# Learning to Design a Nanobody Against D-Ribose Pyranase

The target is D-ribose pyranase from Aeromonas salmonicida.

Target sequence: MKRGVLLNAPLSALVAQMGHTDEITVCDAGLPIPAGPERIDLALMAGTPNLQTVLKALLTDLVVEKVIMASEIKLISPDTHQALLDQIETHSLEQGKPIAIEYCLHEEFKTRSRQSKAIVRSGEITPYANLILCAGVAF

Starting nanobody, with residues numbered sequentially along the chain: QVQLQESGGGLVQPGGSLRLSCAASGDISRFYTTGWYRQSPGKQRELVATIVGGGRRLHVYSVKGRFTISRENAKNAWYLQMNSLKPEDTGVYYCHAGTRFYDSSWGQGTQVTVSS

Modelled complex:
Amino acid sequence: MKRGVLLNAPLSALVAQMGHTDEITVCDAGLPIPAGPERIDLALMAGTPNLQTVLKALLTDLVVEKVIMASEIKLISPDTHQALLDQIETHSLEQGKPIAIEYCLHEEFKTRSRQSKAIVRSGEITPYANLILCAGVAF
Amino acid sequence: QVQLQESGGGLVQPGGSLRLSCAASGDISRFYTTGWYRQSPGKQRELVATIVGGGRRLHVYSVKGRFTISRENAKNAWYLQMNSLKPEDTGVYYCHAGTRFYDSSWGQGTQVTVSS
Repeated sequence: MKRGVLLNAPLSALVAQMGHTDEITVCDAGLPIPAGPERIDLALMAGTPNLQTVLKALLTDLVVEKVIMASEIKLISPDTHQALLDQIETHSLEQGKPIAIEYCLHEEFKTRSRQSKAIVRSGEITPYANLILCAGVAF
Repeated sequence: QVQLQESGGGLVQPGGSLRLSCAASGDISRFYTTGWYRQSPGKQRELVATIVGGGRRLHVYSVKGRFTISRENAKNAWYLQMNSLKPEDTGVYYCHAGTRFYDSSWGQGTQVTVSS
């Protein structure tokens, strides 16, 4: 079997193909997924897998320089927002490089997600629990 | 597509009050969020207050205790009561409605100006 945390074949291939500034959207179960980006649907049932579980698997093998979230998450889903910030901070320390946090309106977030290499759908049902990962470089 | 129309904006002195209204052209029961955003000069549009599923009312810290959001489903309308207005509350206020699937409707905006 594959060693390490990330076992999913489509996600492993995606991470291996990421170049500097390439983007991945990780979304809740309700986010509209446009044509263009590769759709990677991991949703099994409501709540499973949650966003943080999918993010944990992706971050294991990915250098991230920036994360984009919808600003609405701050008011509407504050506990999830804080949990995502803590997870991003932990990854920043582990990779040894800062990760910038950027916010935009959800409508702008949806438009930006069309530029992603892939959109990874989780079973997350918390409102506005979506983020865009912008790949950095290991060197 | 539901159309939204704001009213109630205007010029008011510091400490004054305004009541903003959002009228929807159709049934608002399908919306998960009904709320108000504002865009101050030179800044990005920001969420100010919203009512989410289950009727829970949420207000950003900067307006808490001064602004109150309310909704009348039977009239397909929601409101922002704005008390103790400050110059920093100046901006264009937009009503917004969204479904659980992130289908959004926006109003065209109403100007609120708080100045002497």

Every structure here is a computed model, and every effect on binding is an estimate that no experiment has checked.

## 1. G98E

The first candidate puts glutamate in place of the binder's Gly98, a CDR3 residue with no lasting contact with the target. In which direction does G98E shift affinity?

Upward: predicted affinity rises. Glu98 reaches far enough to hydrogen-bond with the target's Tyr128. It also lies near the target's Glu107, and two negative charges ordinarily repel, but the new bond apparently outweighs that cost. G98E is kept, and this candidate becomes the incumbent, the design that the next swap is made on and compared with.

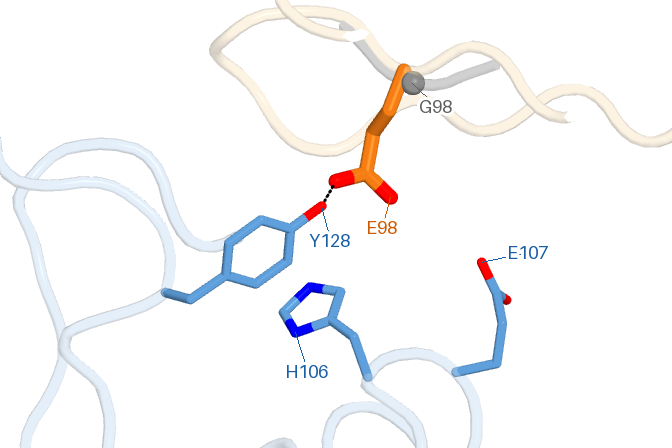
G98E near the target's His106, Glu107 and Tyr128, with the old residue in gray, the new side chain in orange and target residues in blue. Each close-up shows one of several predicted models, with close polar atoms joined by dashes; the text follows the consensus of the predictions, so the two can differ.

## 2. T33L

In CDR1, the binder's Thr33 only grazes the target's Tyr128. Is T33L, a swap to the larger, nonpolar leucine, harmful or helpful to the complex?

Harmful, and severely so in the prediction. Leu33 does rest against the target's Ile76 and Tyr128, but the binder's Tyr102 loses its backbone hydrogen bond to the target's Lys110. The extra bulk may nudge the binder out of position, so that a local gain costs more elsewhere. Thr33 stays.

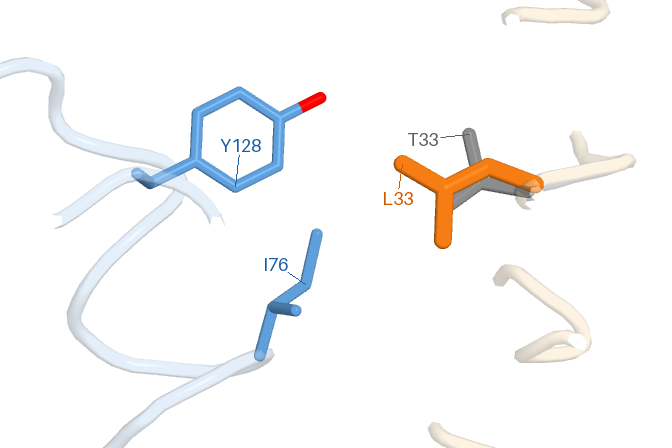
T33L beside the target's Ile76 and Tyr128.

## 3. Y102F

The binder's Tyr102, in CDR3, nestles among the target's Asp28, Gly30, Leu31, Pro32, His106 and Tyr128. It hydrogen-bonds to Asp28, Asn130 and the backbone of Tyr128, while its own backbone bonds to Lys110. What happens to binding in the Y102F variant, which keeps the ring and drops the hydroxyl?

It likely falls steeply, and the model no longer places the binder with any certainty. Phenylalanine has no side-chain group to pair with the polar atoms in this pocket, which suggests that the hydroxyl is central to anchoring the loop. The incumbent stands.

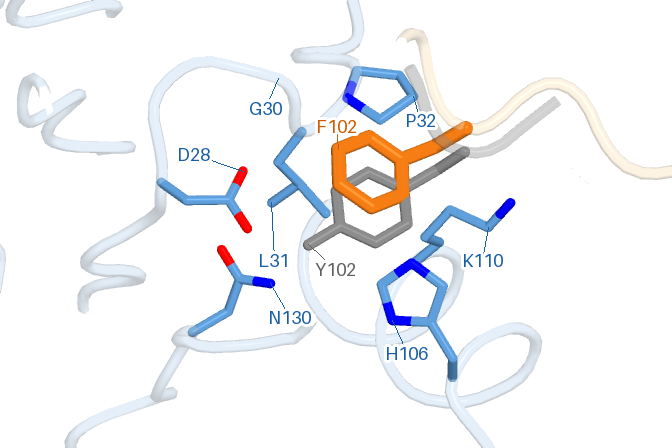
Y102F among the target's Asp28, Gly30, Leu31, Pro32, His106, Lys110 and Asn130.

## 4. Y102D

Aspartate is short and negatively charged. Were the binder to carry Y102D, replacing the tyrosine that reaches the target's Asp28 and Asn130, how would it fare against the incumbent?

Likely worse. Asp102 forms a salt bridge with the target's Lys110, hydrogen-bonds to His106, and sits against both of these and Pro32. The binder's Leu47 also picks up contact with the target's Glu72. The new polar bonds may explain why the predicted loss is milder than with phenylalanine, but the links to Asp28, Tyr128 and Asn130 are gone. Tyr102 is retained.

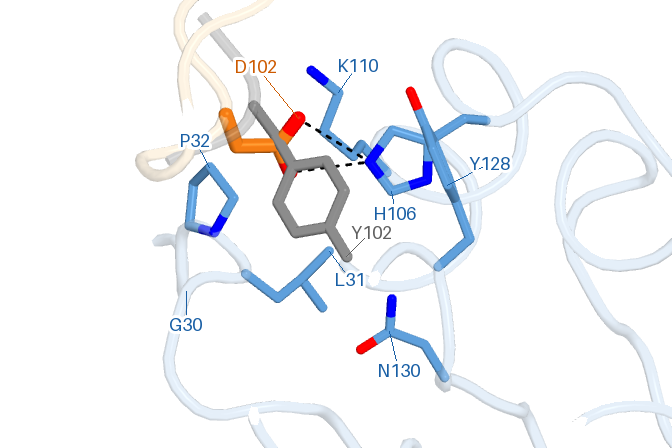
Y102D with the target's Pro32, His106, Lys110, Tyr128 and Asn130 among the residues shown.

## 5. Y32L

The binder's Tyr32, in CDR1, leans on the target's Pro127. Which way does affinity move when Y32L trades its aromatic ring for a branched aliphatic chain?

Neither way: affinity is predicted to be about the same. Leu32 still leans on Pro127, and the binder's Arg56 gains a hydrogen bond to the backbone of the target's Ile76, with no evident net benefit. The proline seems content with a nonpolar neighbor, aromatic or not. The swap is not carried forward.

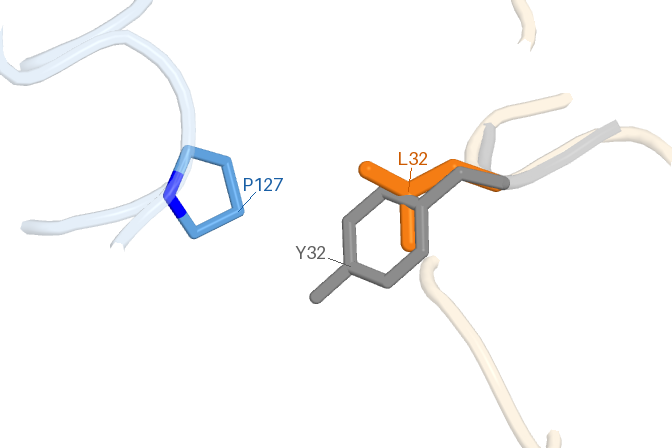
Y32L next to the target's Pro127.

## 6. S104N

In the incumbent, CDR3's Ser104 hydrogen-bonds to the target's Glu107. Asparagine can donate hydrogen bonds too, so does S104N help or harm the complex?

It does great harm to predicted binding, and no dependable bound arrangement emerges. Asparagine is longer and bulkier than serine, and perhaps cannot reach the same bonding geometry in the space available. Without a trustworthy structure, that remains a guess. Ser104 stays.

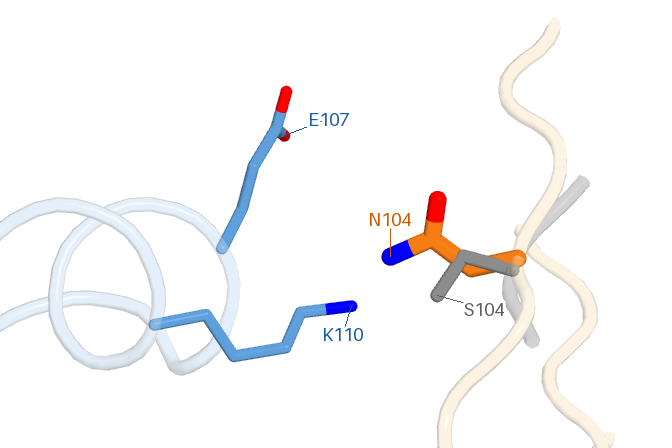
S104N near the target's Glu107 and Lys110.

## 7. Y102L

This candidate gives the binder leucine in place of Tyr102, whose ring lies against the target's Leu31, Pro32 and His106 and whose hydroxyl has polar partners. What becomes of binding with Y102L?

It is expected to drop sharply, and the binder's placement becomes unreliable. Leucine offers nonpolar surface, but it lacks the flat ring, the reach and the hydroxyl. As with phenylalanine, hydrophobicity alone appears insufficient for this pocket. The incumbent is unchanged.

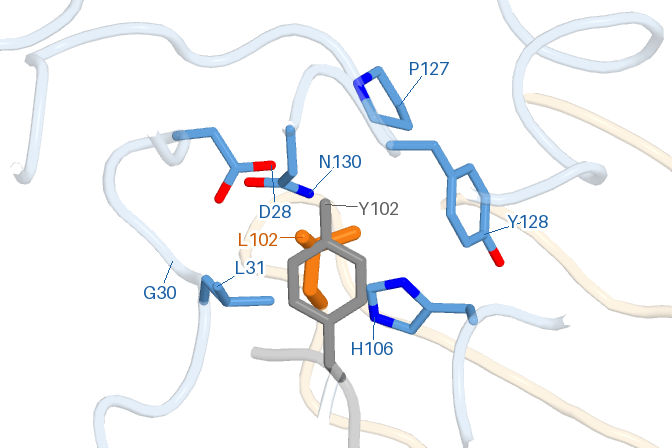
Y102L amid the target's Asp28, Gly30, Leu31, His106, Pro127, Tyr128 and Asn130.

## 8. R100D

The binder's Arg100, in CDR3, makes only glancing contact with the target's Gly30 and Ile125. If the binder carried R100D, which reverses the charge, how would it compare with the incumbent?

Likely far worse, with no convincing model of the complex. Such light contacts do not explain so large a loss. Arginine may support the shape of CDR3, or its charge may matter near acidic residues such as the binder's own Glu98. The swap is discarded.

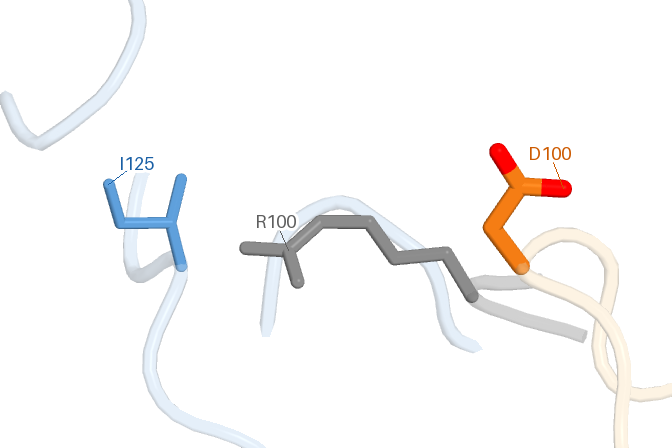
R100D near the target's Ile125, with the variant laid onto the earlier design's pose.

## 9. R100Y

Tyrosine is large, like arginine, but uncharged. With the binder's Arg100 just brushing the target's Gly30 and Ile125, where does R100Y send affinity?

Downward, and a long way, according to the prediction. Again the model cannot settle on how the binder sits. Since a neutral residue also fares badly, an added negative charge cannot be the whole story at this position, and bulk does not seem to substitute for arginine. Arg100 remains.

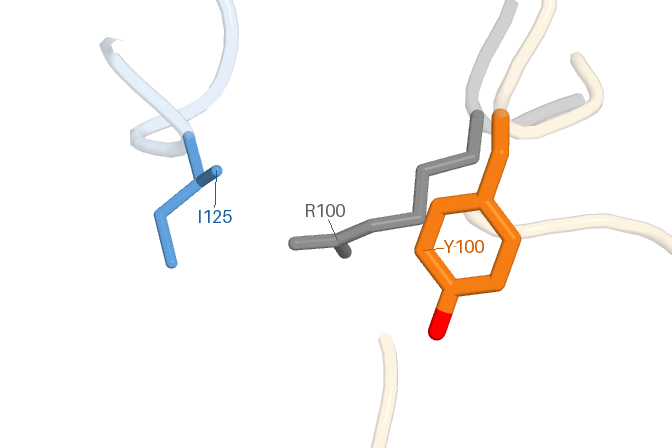
R100Y superimposed on the earlier design's pose, beside the target's Ile125.

## 10. Y32M

The binder's Tyr32 still rests on the target's Pro127. Is Y32M, which introduces flexible, unbranched methionine, good or bad for the complex?

Good: modeled binding improves. Met32 keeps the contact with Pro127 and also lies against the target's Tyr128. Its pliable chain probably follows this loop's surface more closely than tyrosine or leucine, which each engage only the proline. The candidate, carrying G98E and Y32M, becomes the incumbent.

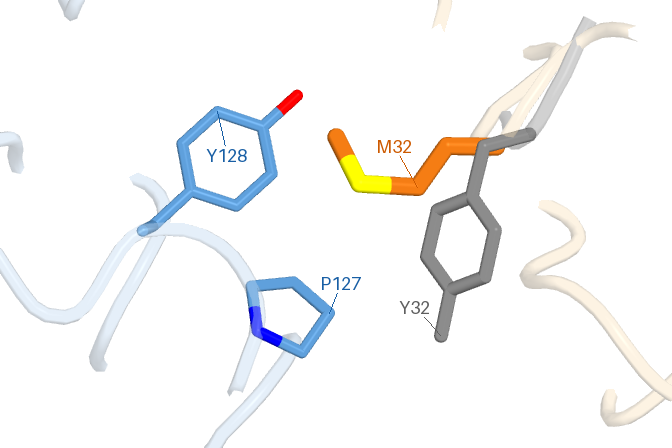
Y32M alongside the target's Pro127 and Tyr128.

## 11. T33V

In this incumbent, the binder's Thr33 hydrogen-bonds to the target's Tyr128. Valine has nearly the same shape, with a methyl group in place of the hydroxyl. What happens to binding with T33V?

It likely goes up. Val33 exchanges the hydrogen bond for nonpolar contact with Tyr128, and the prediction improves even though the binder's Val52 loses touch with the target's Ile76. Together with the leucine result, this suggests that the site welcomes a hydrophobic side chain provided it is compact. T33V joins G98E and Y32M in the new incumbent.

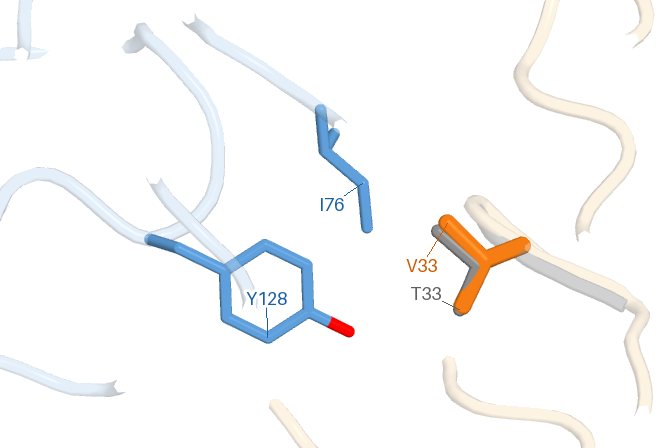
T33V near the target's Ile76 and Tyr128.

## 12. R100G

The binder's Arg100 now merely skims the target's Gly30. How would a binder with R100G, and thus no side chain here, fare against the incumbent?

Likely much worse, and its position on the target is again uncertain. Aspartate, tyrosine and glycine differ widely, yet all give a large predicted loss. That points to something arginine itself supplies, perhaps positive charge or support for the loop, though the contacts do not reveal what. The incumbent holds.

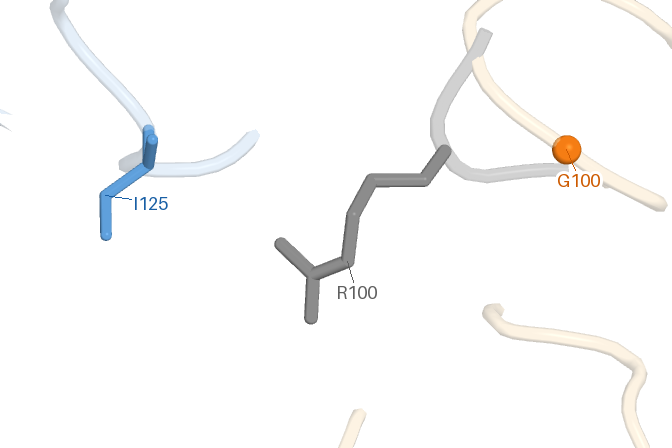
R100G overlaid on the earlier design's pose, with the target's Ile125.

## 13. Y102I

The binder's Tyr102 continues to occupy its pocket, bonding to the target's Asp28, Lys110, Tyr128 and Asn130. In which direction does Y102I, a swap to branched, nonpolar isoleucine, move affinity?

Downward: a large drop is predicted. Ile102 makes no persistent contact with the target, and the binder's Met32 comes away from Pro127 and Tyr128. The binder's Val52 regains the target's Ile76 and its Glu98 forms a salt bridge with the target's Lys110, but these do not compensate. The binder seems to shift once its tyrosine anchor is gone, and the swap is dropped.

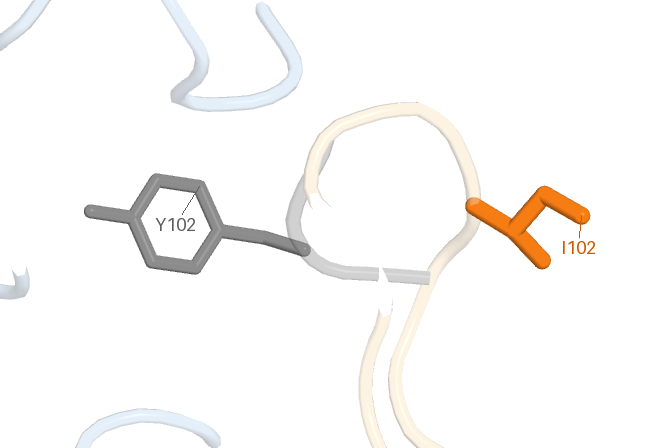
Y102I with the old binder laid onto the new pose and no target residue close enough to draw.

## 14. R57K

The binder's Arg57, in CDR2, has no regular contact with the target. Does R57K, which preserves the positive charge, hurt or help?

Neither: the computed effect is roughly neutral. Lys57 is just as uninvolved with the target, as one might expect of a conservative swap outside the interface. The incumbent keeps Arg57.

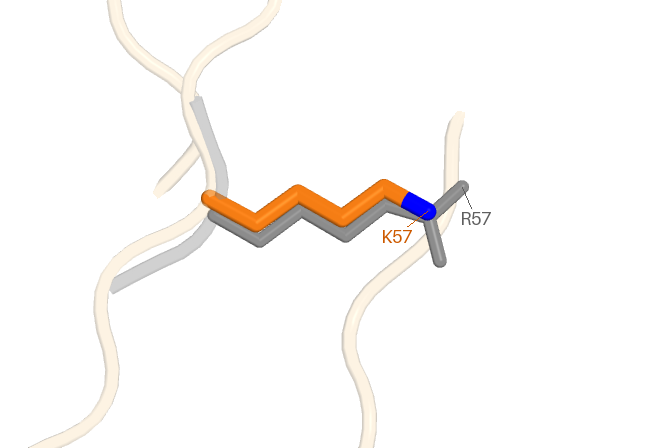
R57K, with no target residue near enough to appear.

## 15. F101V

The binder's Phe101 lies between Arg100 and Tyr102 and lightly touches the target's Gly30 and Pro32. What happens to binding when F101V shrinks it to valine?

It likely stays put. Val101 grazes the same target residues, so the ring apparently adds little. A position can be tolerant even when both its neighbors are sensitive. The swap is not adopted.

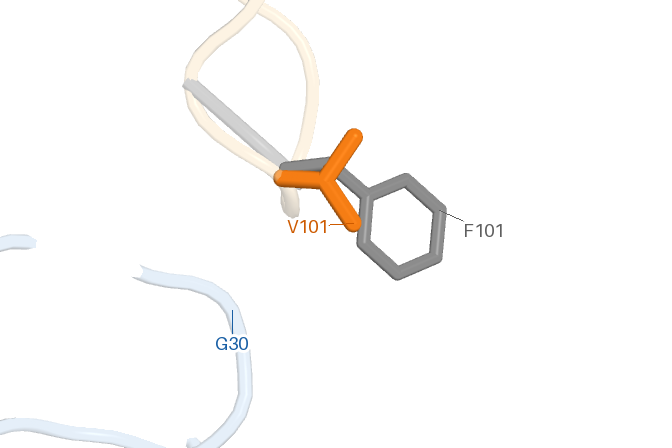
F101V near the target's Gly30.

## What this target wants from a binder

The best design carries Y32M, T33V and G98E. It is predicted to bind far better than the starting nanobody, and its interface is modeled with confidence.

Final sequence: QVQLQESGGGLVQPGGSLRLSCAASGDISRFMVTGWYRQSPGKQRELVATIVGGGRRLHVYSVKGRFTISRENAKNAWYLQMNSLKPEDTGVYYCHAETRFYDSSWGQGTQVTVSS

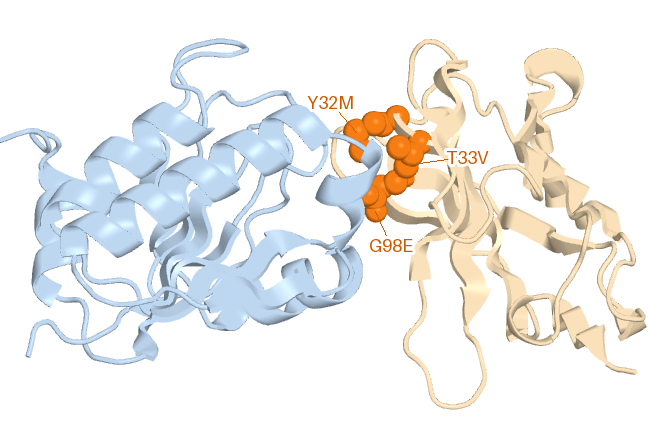
The whole final complex, with the target in pale blue, the binder in pale orange and the side chains that differ from the start as orange spheres.

Above all, the predictions favor tyrosine at binder position 102. Its ring fits among the target's Gly30, Leu31, Pro32, His106 and Tyr128, and its hydroxyl finds polar partners in Asp28 and Asn130. They also favor keeping the binder's Ser104, a small donor to the target's Glu107, and Arg100, whose importance its contacts leave unexplained.

The predicted gains all gather around the target's Tyr128. They call for flexible, nonpolar methionine at binder position 32, compact valine at 33, and a hydrogen-bonding glutamate at 98.

The rest of the modeled interface comes from framework and CDR2 residues that were never swapped, so their individual worth is unknown. The binder's Tyr37 bonds to the target's Glu72 and, with Arg45, covers Leu105. Its Leu47, Thr50 and Leu58 meet the target's hydrophobic Leu75–Ile76 patch, and its Trp106 lies against Glu107.

The predictions argue against replacing the binder's Tyr102 or Arg100 with any residue tried, and against leucine at 33 or asparagine at 104. The swaps at 57 and 101 make little predicted difference. On this surface, the models favor close-fitting additions around Tyr128 that leave the tyrosine anchor undisturbed.